Residue Changes in a Minibinder Against an ABM Domain-Containing Protein

The target is an ABM domain-containing protein from Alphaproteobacteria, and the sequence used here may be one domain of it.

Target sequence: MILIEGTVRIPPANLEKARGVMEQMIRASRAEAGCIDYAYSVDVLDPGLIRVNERWESREALAAHFKTAHMATWRSFFPELGITDRSLRLYEADPEPI

Starting minibinder, the first baseline: SMEELIERLAELAEKFLKGEMTPEDWKEFDKVAEEFAEKYPDEIEKVKEKVEEKYGEDQFSGYSSAGYIFVYMLEYLKKR

Every structure and every outcome described below is a computer prediction; none of it comes from a binding experiment.

The first mutant carries p.Glu20Pro/p.Tyr63Arg, two loop edits in the binder. Its predicted effect is strongly negative, and the baseline stays as it is. In the baseline, binder Glu20 only grazes target Gln24, while Tyr63 lies against target Phe66, Met71 and Ala72. The mutant is no longer placed on the target with any confidence. Putting a charged arginine where an aromatic ring met largely nonpolar side chains may contribute, but the two edits came together and cannot be separated.

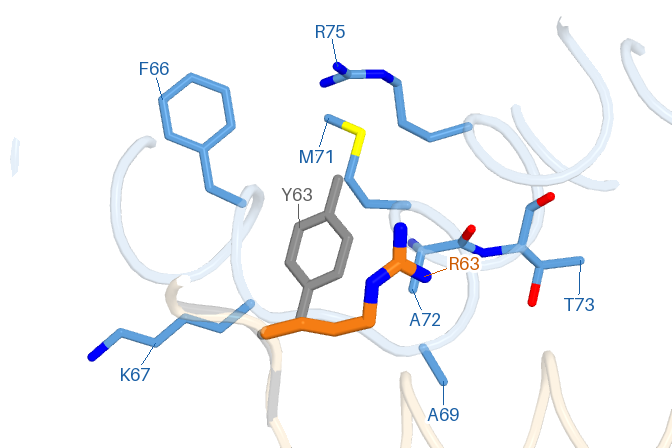
Close-up of p.Tyr63Arg laid onto the earlier design's pose, with the old side chain gray, the new one orange, and target residues including Phe66, Met71 and Ala72 blue. Throughout, dashed lines are the polar contacts of just the one model drawn; the text counts only contacts that most of the models share.

p.Tyr55Lys changes a residue on the binder's third helix. This mutant is expected to be a weaker binder than the baseline, which is kept. Tyr55 rests on target Ser76; Lys55 hardly meets it. Two neighboring binder contacts also disappear, Phe60 with target Ala72 and Tyr63 with target Phe66. A likely reason is that a flexible, charged chain does not replace the broad contact surface of an aromatic ring.

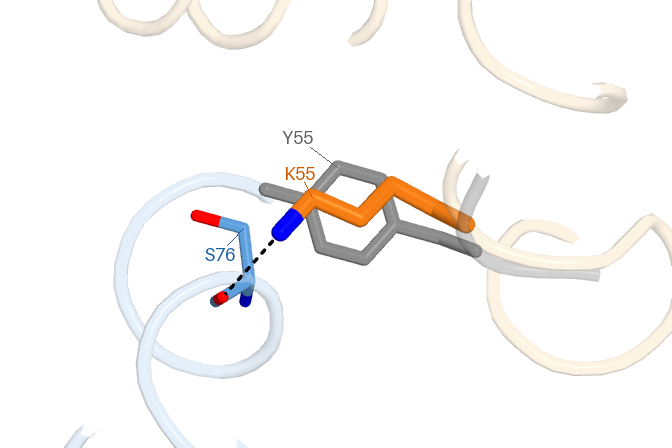
Close-up of p.Tyr55Lys beside target Ser76.

p.Phe16Tyr adds a single hydroxyl group to a ring on the binder's first helix. Predicted binding is reduced, so Phe16 remains in the baseline. Phe16 touches target Val21, Gln24, Thr73 and Phe77, and its backbone hydrogen-bonds to Gln24. Tyr16 keeps three of those side-chain contacts but loses Val21 and the hydrogen bond. Binder Met21 loses its own backbone hydrogen bond to Gln24 as well. New contacts by binder Phe29 and Tyr63 do not make up the difference. The added polar group probably fits poorly beside nonpolar Val21.

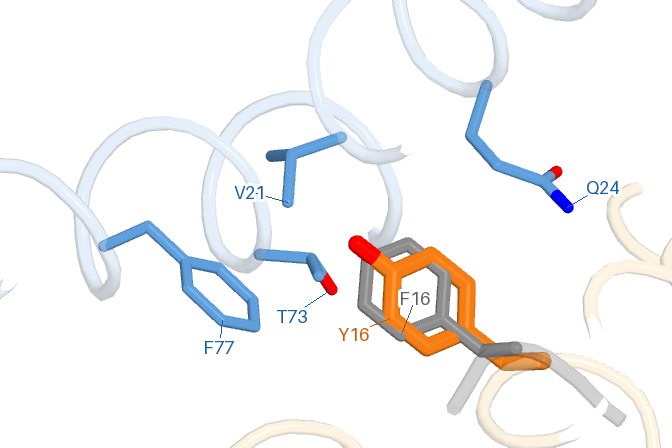
Close-up of p.Phe16Tyr with target Val21, Gln24, Thr73 and Phe77.

At the same position, p.Phe16Asn replaces the ring with a short amide. It is computed to be highly unfavorable against the unchanged baseline. The contacts Phe16 makes with target Val21, Gln24, Thr73 and Phe77 have no dependable counterpart, because the model gives no trustworthy placement for this mutant. Asparagine is both smaller and more polar than phenylalanine, which plausibly leaves too little nonpolar surface here.

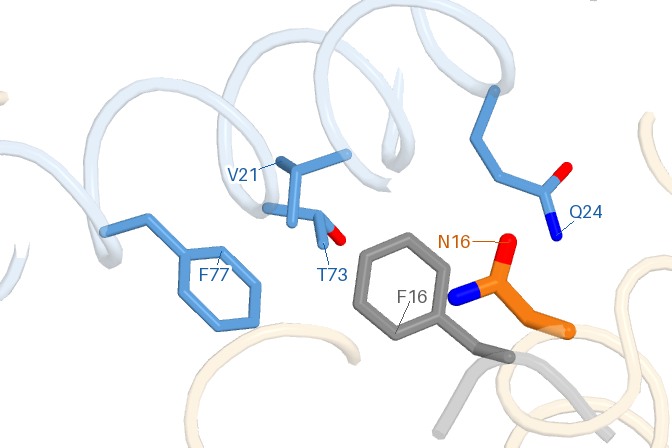
Close-up of p.Phe16Asn with target Val21, Gln24, Thr73 and Phe77.

p.Lys15Tyr/p.Pro23Leu changes the binder's first and second helices together. The mutant is expected to be a much weaker binder, and neither edit is carried forward. In the baseline, Lys15 makes only slight contact with target Gln24, whereas Pro23 sits against target Ala31. With both edits, the predicted binding arrangement becomes unreliable. Nothing here shows which edit is responsible, and the contacts alone do not explain so large a loss.

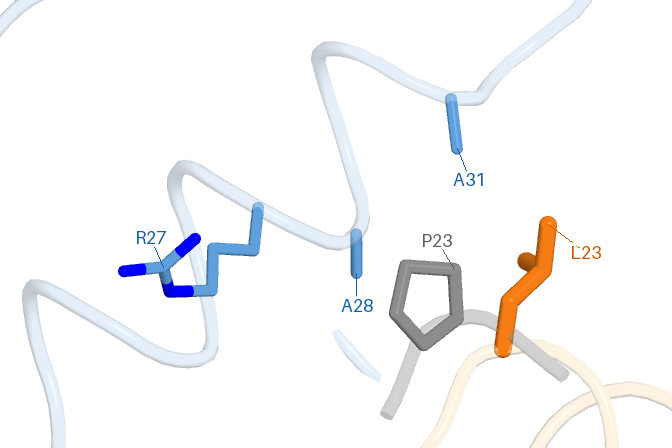
Close-up of p.Pro23Leu near target Arg27, Ala28 and Ala31.

p.Phe70Met is an edit on the binder's fourth helix, exchanging an aromatic side chain for a flexible, nonpolar one. The predicted effect is positive, and Met70 enters the baseline. Both Phe70 and Met70 rest against target Thr73, so the listed contact does not account for the gain. One possibility is that methionine's unbranched chain settles more easily into the space available.

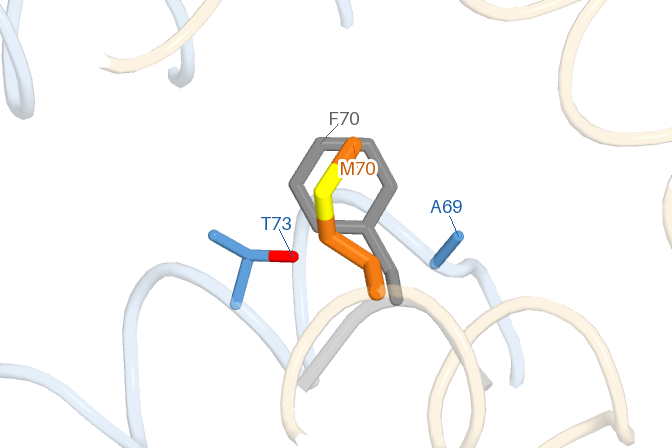
Close-up of p.Phe70Met with target Ala69 and Thr73.

p.Gly19Leu/p.Ala66Phe places larger nonpolar side chains in a loop and on the fourth helix of the binder. Predicted binding is reduced relative to the Met70 baseline, which is retained. Leu19 gains contact with target Gly20, but Phe66 touches target Ala69 as little as Ala66 did. Elsewhere, binder Phe29 gains Ala69, while binder Ser64 loses its backbone-to-backbone hydrogen bond with target Lys67 and Val71 loses target Ala72. The added bulk may disturb these neighbors, though the share of each edit is unknown.

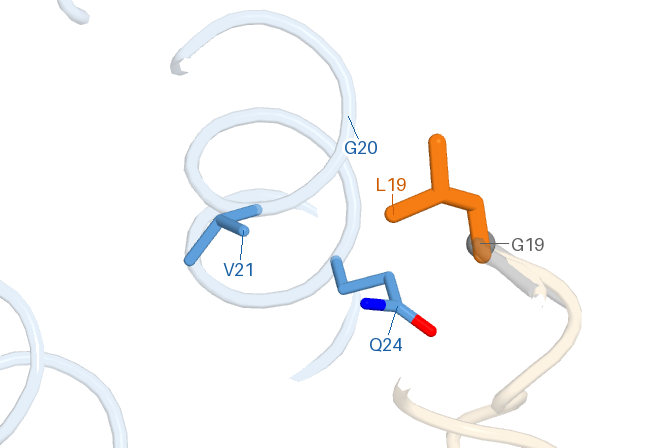
Close-up of p.Gly19Leu with target Gly20, Val21 and Gln24.

p.Leu74Glu introduces a negative charge on the binder's fourth helix. It is computed to be strongly unfavorable, and Leu74 stays. Leu74 lies on target Phe77; Glu74 still touches that ring and also hydrogen-bonds to target Ser76. Even so, binder Lys78 loses its contact with Phe77. The likely lesson is that one added polar interaction does not pay for placing a charge beside an aromatic side chain.

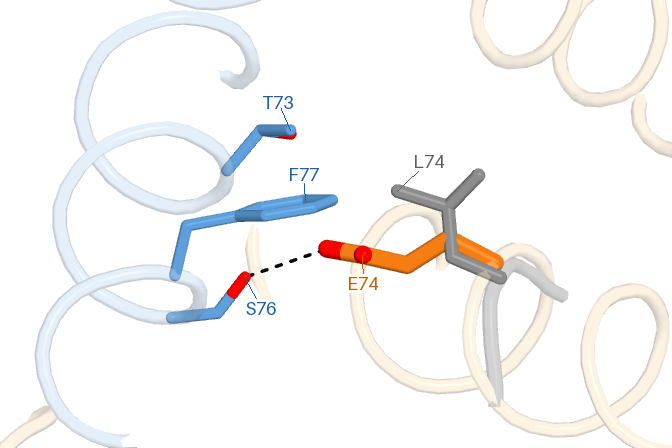
Close-up of p.Leu74Glu with target Thr73, Ser76 and Phe77.

p.Met70Arg returns to position 70, now starting from methionine. The mutant is expected to bind far more weakly than the baseline, so Met70 remains. Met70's contact with target Thr73 cannot be followed into the mutant, whose predicted position on the target is not dependable. Arginine is long like methionine but positively charged, so the charge is a plausible source of the trouble.

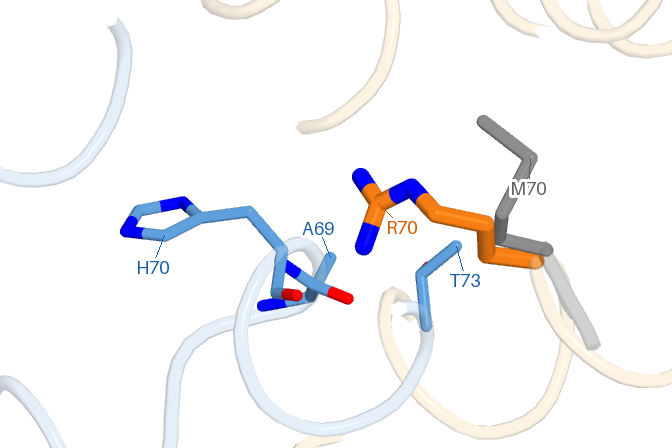
Close-up of p.Met70Arg laid onto the earlier design's pose, with target Ala69, His70 and Thr73.

p.Tyr63Met replaces an aromatic loop residue of the binder with a flexible nonpolar one. Predicted binding is improved, and Met63 joins Met70 in the baseline. The contact list would not suggest this: Tyr63 meets target Phe66, Lys67, Met71 and Ala72, whereas Met63 keeps only Ala72. Methionine may sit there with less strain, but the contacts themselves leave the gain unexplained.

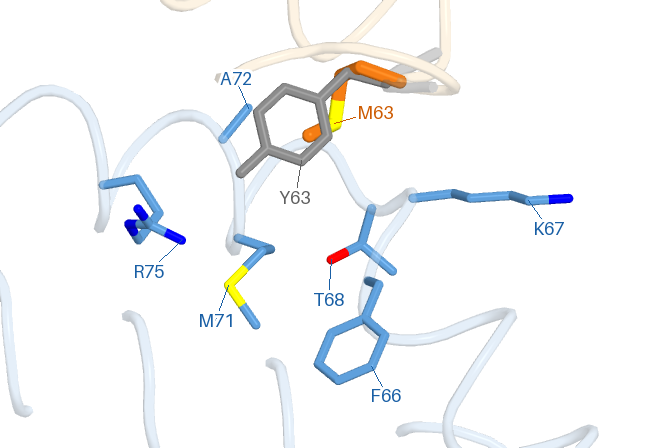
Close-up of p.Tyr63Met with target residues including Phe66, Lys67, Met71 and Ala72.

p.Glu57Lys reverses the charge of a binder loop residue. Predicted binding is essentially unchanged, and the baseline keeps Glu57. Neither Glu57 nor Lys57 has a lasting contact with the target. That absence fits the flat result: with no partner nearby, even a full charge reversal seems to matter little here.

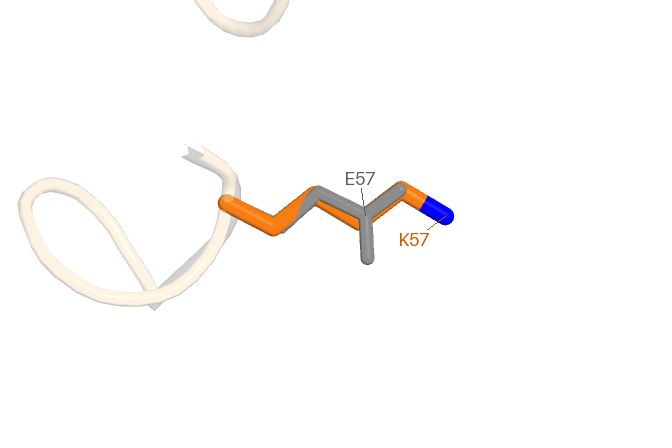
Close-up of p.Glu57Lys, where no target residue is close enough to be drawn.

p.Met21His changes a binder loop residue next to the target's first contact helix. The predicted effect is strongly negative, and Met21 is kept. Met21 lies along target Gln24 and also hydrogen-bonds to it through its backbone. For His21, the model offers no convincing bound arrangement. Histidine's more polar ring may be a poor substitute for methionine's flexible, nonpolar chain.

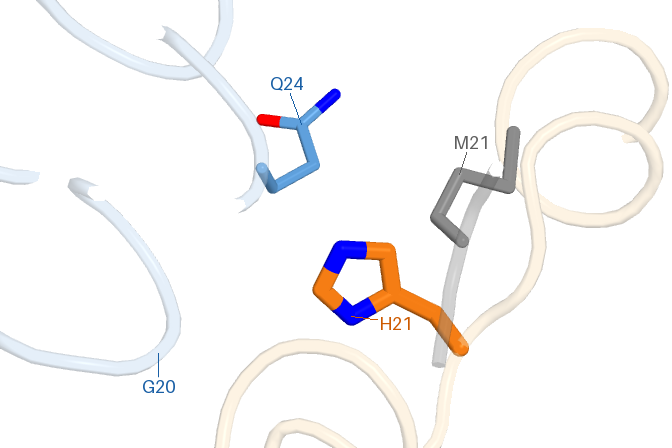
Close-up of p.Met21His with target Gly20 and Gln24.

p.Phe16Gln tests an amide longer than asparagine at position 16. This mutant is computed to be highly unfavorable, and Phe16 stays in the baseline. Gln16 forms a side-chain hydrogen bond with target Gln24 and touches Thr73, but Val21 and Phe77 are lost. Binder Glu20 and Met21 lose their backbone hydrogen bonds to Gln24, and Met21 no longer lies against it. Phe29 gains target Ala69. A polar chain, even one that finds a hydrogen bond, apparently cannot replace the nonpolar ring.

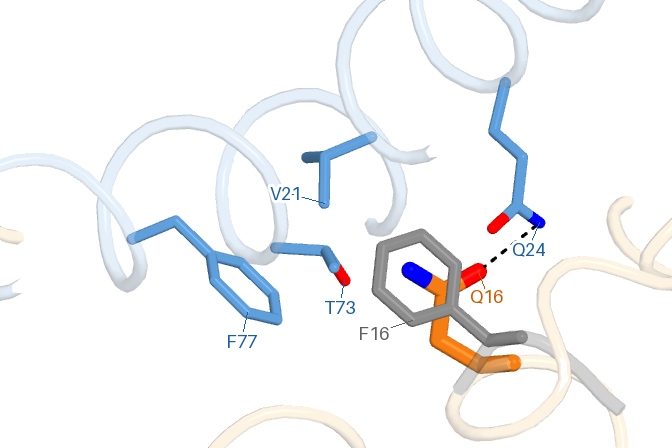
Close-up of p.Phe16Gln with target Val21, Gln24, Thr73 and Phe77.

p.Trp26Leu/p.Gln59Ser pairs an edit on the binder's second helix with one in a loop. The mutant is expected to be a far weaker binder than the baseline, which does not change. Trp26 spans target Ala28, Ala69, His70 and Thr73, while Gln59 makes only slight contact with Arg75 and Ser76. The mutant has no reliable predicted pose. Losing tryptophan's large surface is the more likely cause, but this pair does not prove it.

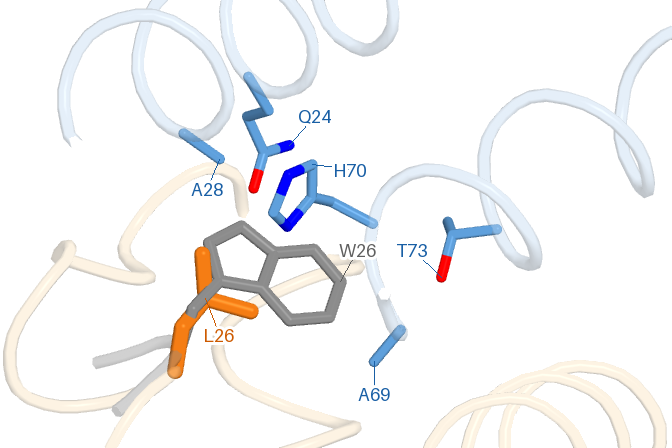
Close-up of p.Trp26Leu with target residues including Ala28, Ala69, His70 and Thr73.

p.Tyr55Phe/p.Ser64Asp removes a hydroxyl from the third helix and adds a negative charge in a loop. Predicted binding is improved, and both edits enter the baseline. Phe55 keeps the contact with target Ser76. Asp64 keeps the backbone-to-backbone hydrogen bond with target Lys67; it loses Ser64's side-chain hydrogen bond to that residue's backbone but now lies against Lys67. Binder Met63 also gains target Met71. Attraction between Asp64 and positively charged Lys67 may help, although the gain belongs to the pair.

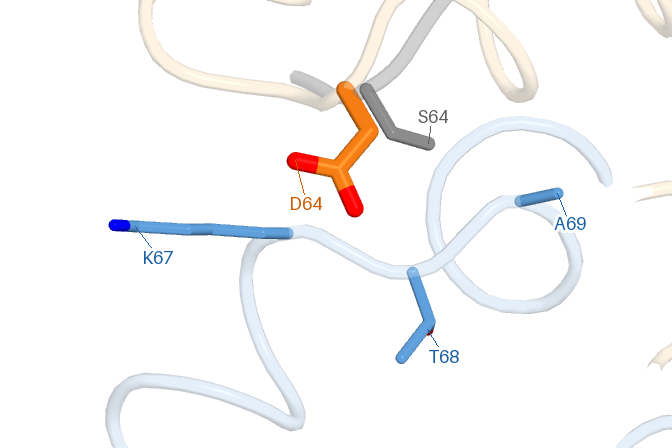
Close-up of p.Ser64Asp with target Lys67, Thr68 and Ala69.

p.Lys15Tyr/p.Met21Phe puts two aromatic residues near target Gln24. Predicted binding is reduced, and Lys15 and Met21 remain. Tyr15 has no steady contact with the target, and Phe21 only brushes Gln24, without Met21's backbone hydrogen bond. Binder Phe16 loses target Val21, and Glu20 loses its backbone hydrogen bond to Gln24. The rigid rings may fit this edge poorly, but the effects of the two edits remain entangled.

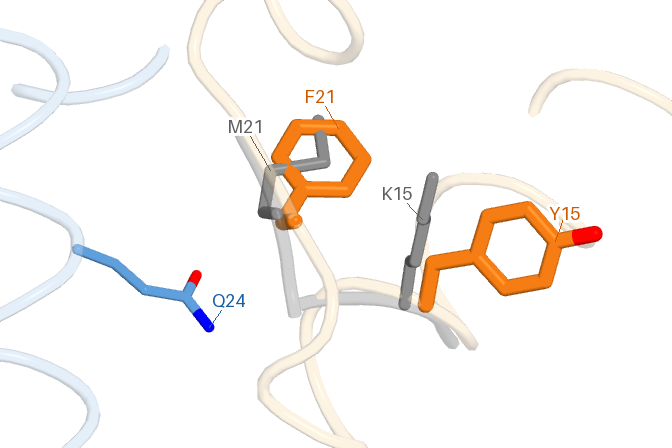
Close-up of p.Met21Phe and p.Lys15Tyr with target Gln24.

p.Phe16Gln/p.Ala66Ile combines the glutamine edit with a larger nonpolar residue on the fourth helix. The mutant is computed to be strongly unfavorable, so neither edit is kept. Gln16 retains only target Thr73, while Ile66 and binder Phe29 gain contact with Ala69. Against that, Glu20 loses its hydrogen bond to Gln24, Asp64 its bond to Lys67, and Met70 its contact with Thr73. Since p.Phe16Gln alone was also strongly unfavorable, loss of the ring is a reasonable explanation; the effect of Ile66 stays unclear.

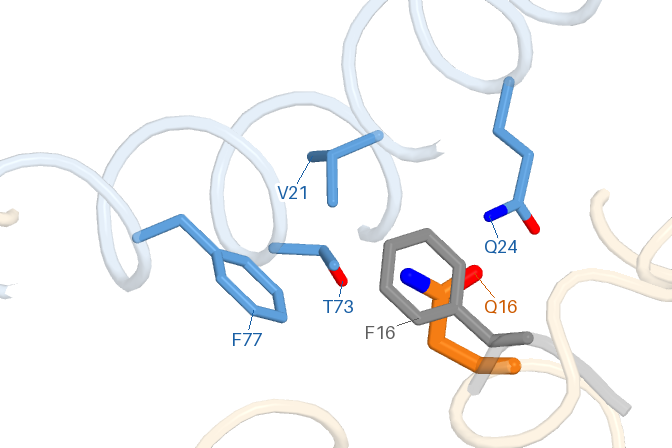
Close-up of p.Phe16Gln, from the mutant that also carries p.Ala66Ile, with target Val21, Gln24, Thr73 and Phe77.

p.Phe55Val swaps an aromatic residue for a smaller nonpolar one. It is expected to be a weaker binder, and Phe55 stays in the baseline. Val55 no longer reaches target Ser76 steadily; nearby, binder Phe60 loses Ser76 and Met63 loses Met71. Valine is nonpolar too, so the shortfall is probably one of size.

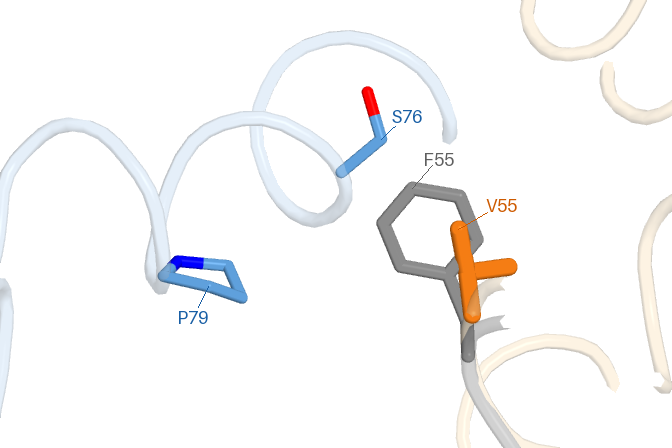
Close-up of p.Phe55Val with target Ser76 and Pro79.

p.Asp30Ala removes a negative charge from the binder's second helix. Predicted binding is unchanged to any meaningful degree, and Asp30 remains. Asp30 hardly meets target Ala69, and Ala30 has no steady contact at all. Such a marginal contact probably contributes little.

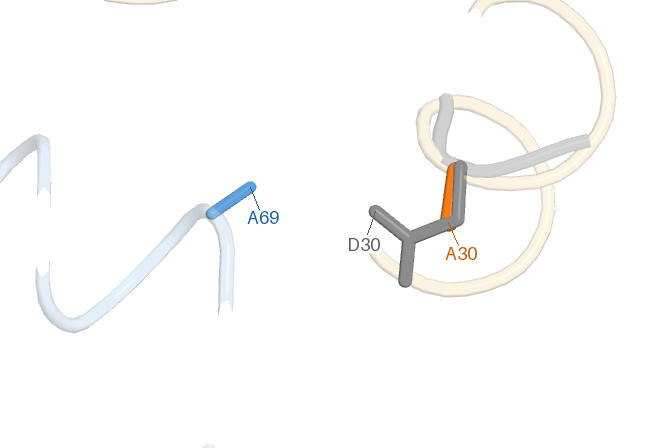
Close-up of p.Asp30Ala with target Ala69.

The overall best design is therefore the baseline carrying p.Tyr55Phe/p.Tyr63Met/p.Ser64Asp/p.Phe70Met, and it is predicted to be a far stronger binder than the starting design.

Best design: SMEELIERLAELAEKFLKGEMTPEDWKEFDKVAEEFAEKYPDEIEKVKEKVEEKFGEDQFSGMDSAGYIMVYMLEYLKKR

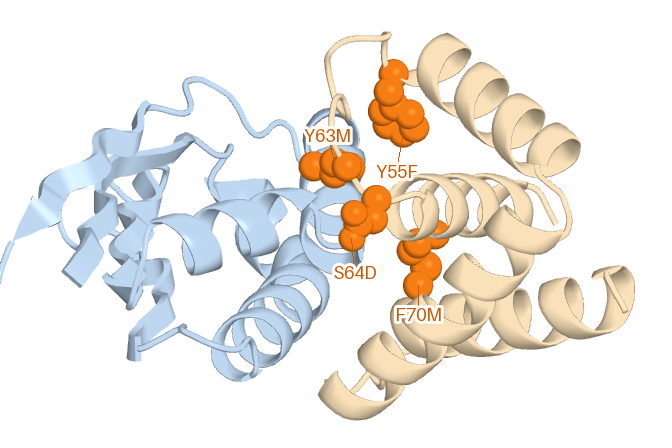
The whole final complex, with the target pale blue, the binder pale orange, and the side chains that differ from the start shown as orange spheres.

What the predictions favor for this target is a mostly nonpolar binder face with a few well-placed polar contacts. Position 16 calls for phenylalanine, set among target Val21, Gln24, Thr73 and Phe77; tyrosine, asparagine and glutamine all do worse. Position 55 favors an aromatic residue against Ser76, since lysine and valine both weaken the prediction. Methionine is preferred to the original aromatic residues at 63, near Met71 and Ala72, and at 70, on Thr73. Arginine is best avoided at 70, and probably at 63, where it was tried only alongside another edit. Leucine at 74 is much preferred to glutamate.

Near target Gln24, methionine at 21 is favored over histidine, and probably over phenylalanine. Trp26 and Pro23 are sensible to keep, though each was changed only with a partner. Aspartate at 64, facing Lys67, is promising on the same terms. Extra bulk at 19 or 66 has no support so far, while positions 30 and 57 appear to have little influence. The broader advice is to protect the nonpolar contacts first, and not to expect a new hydrogen bond, or a longer list of contacts, to guarantee better predicted binding.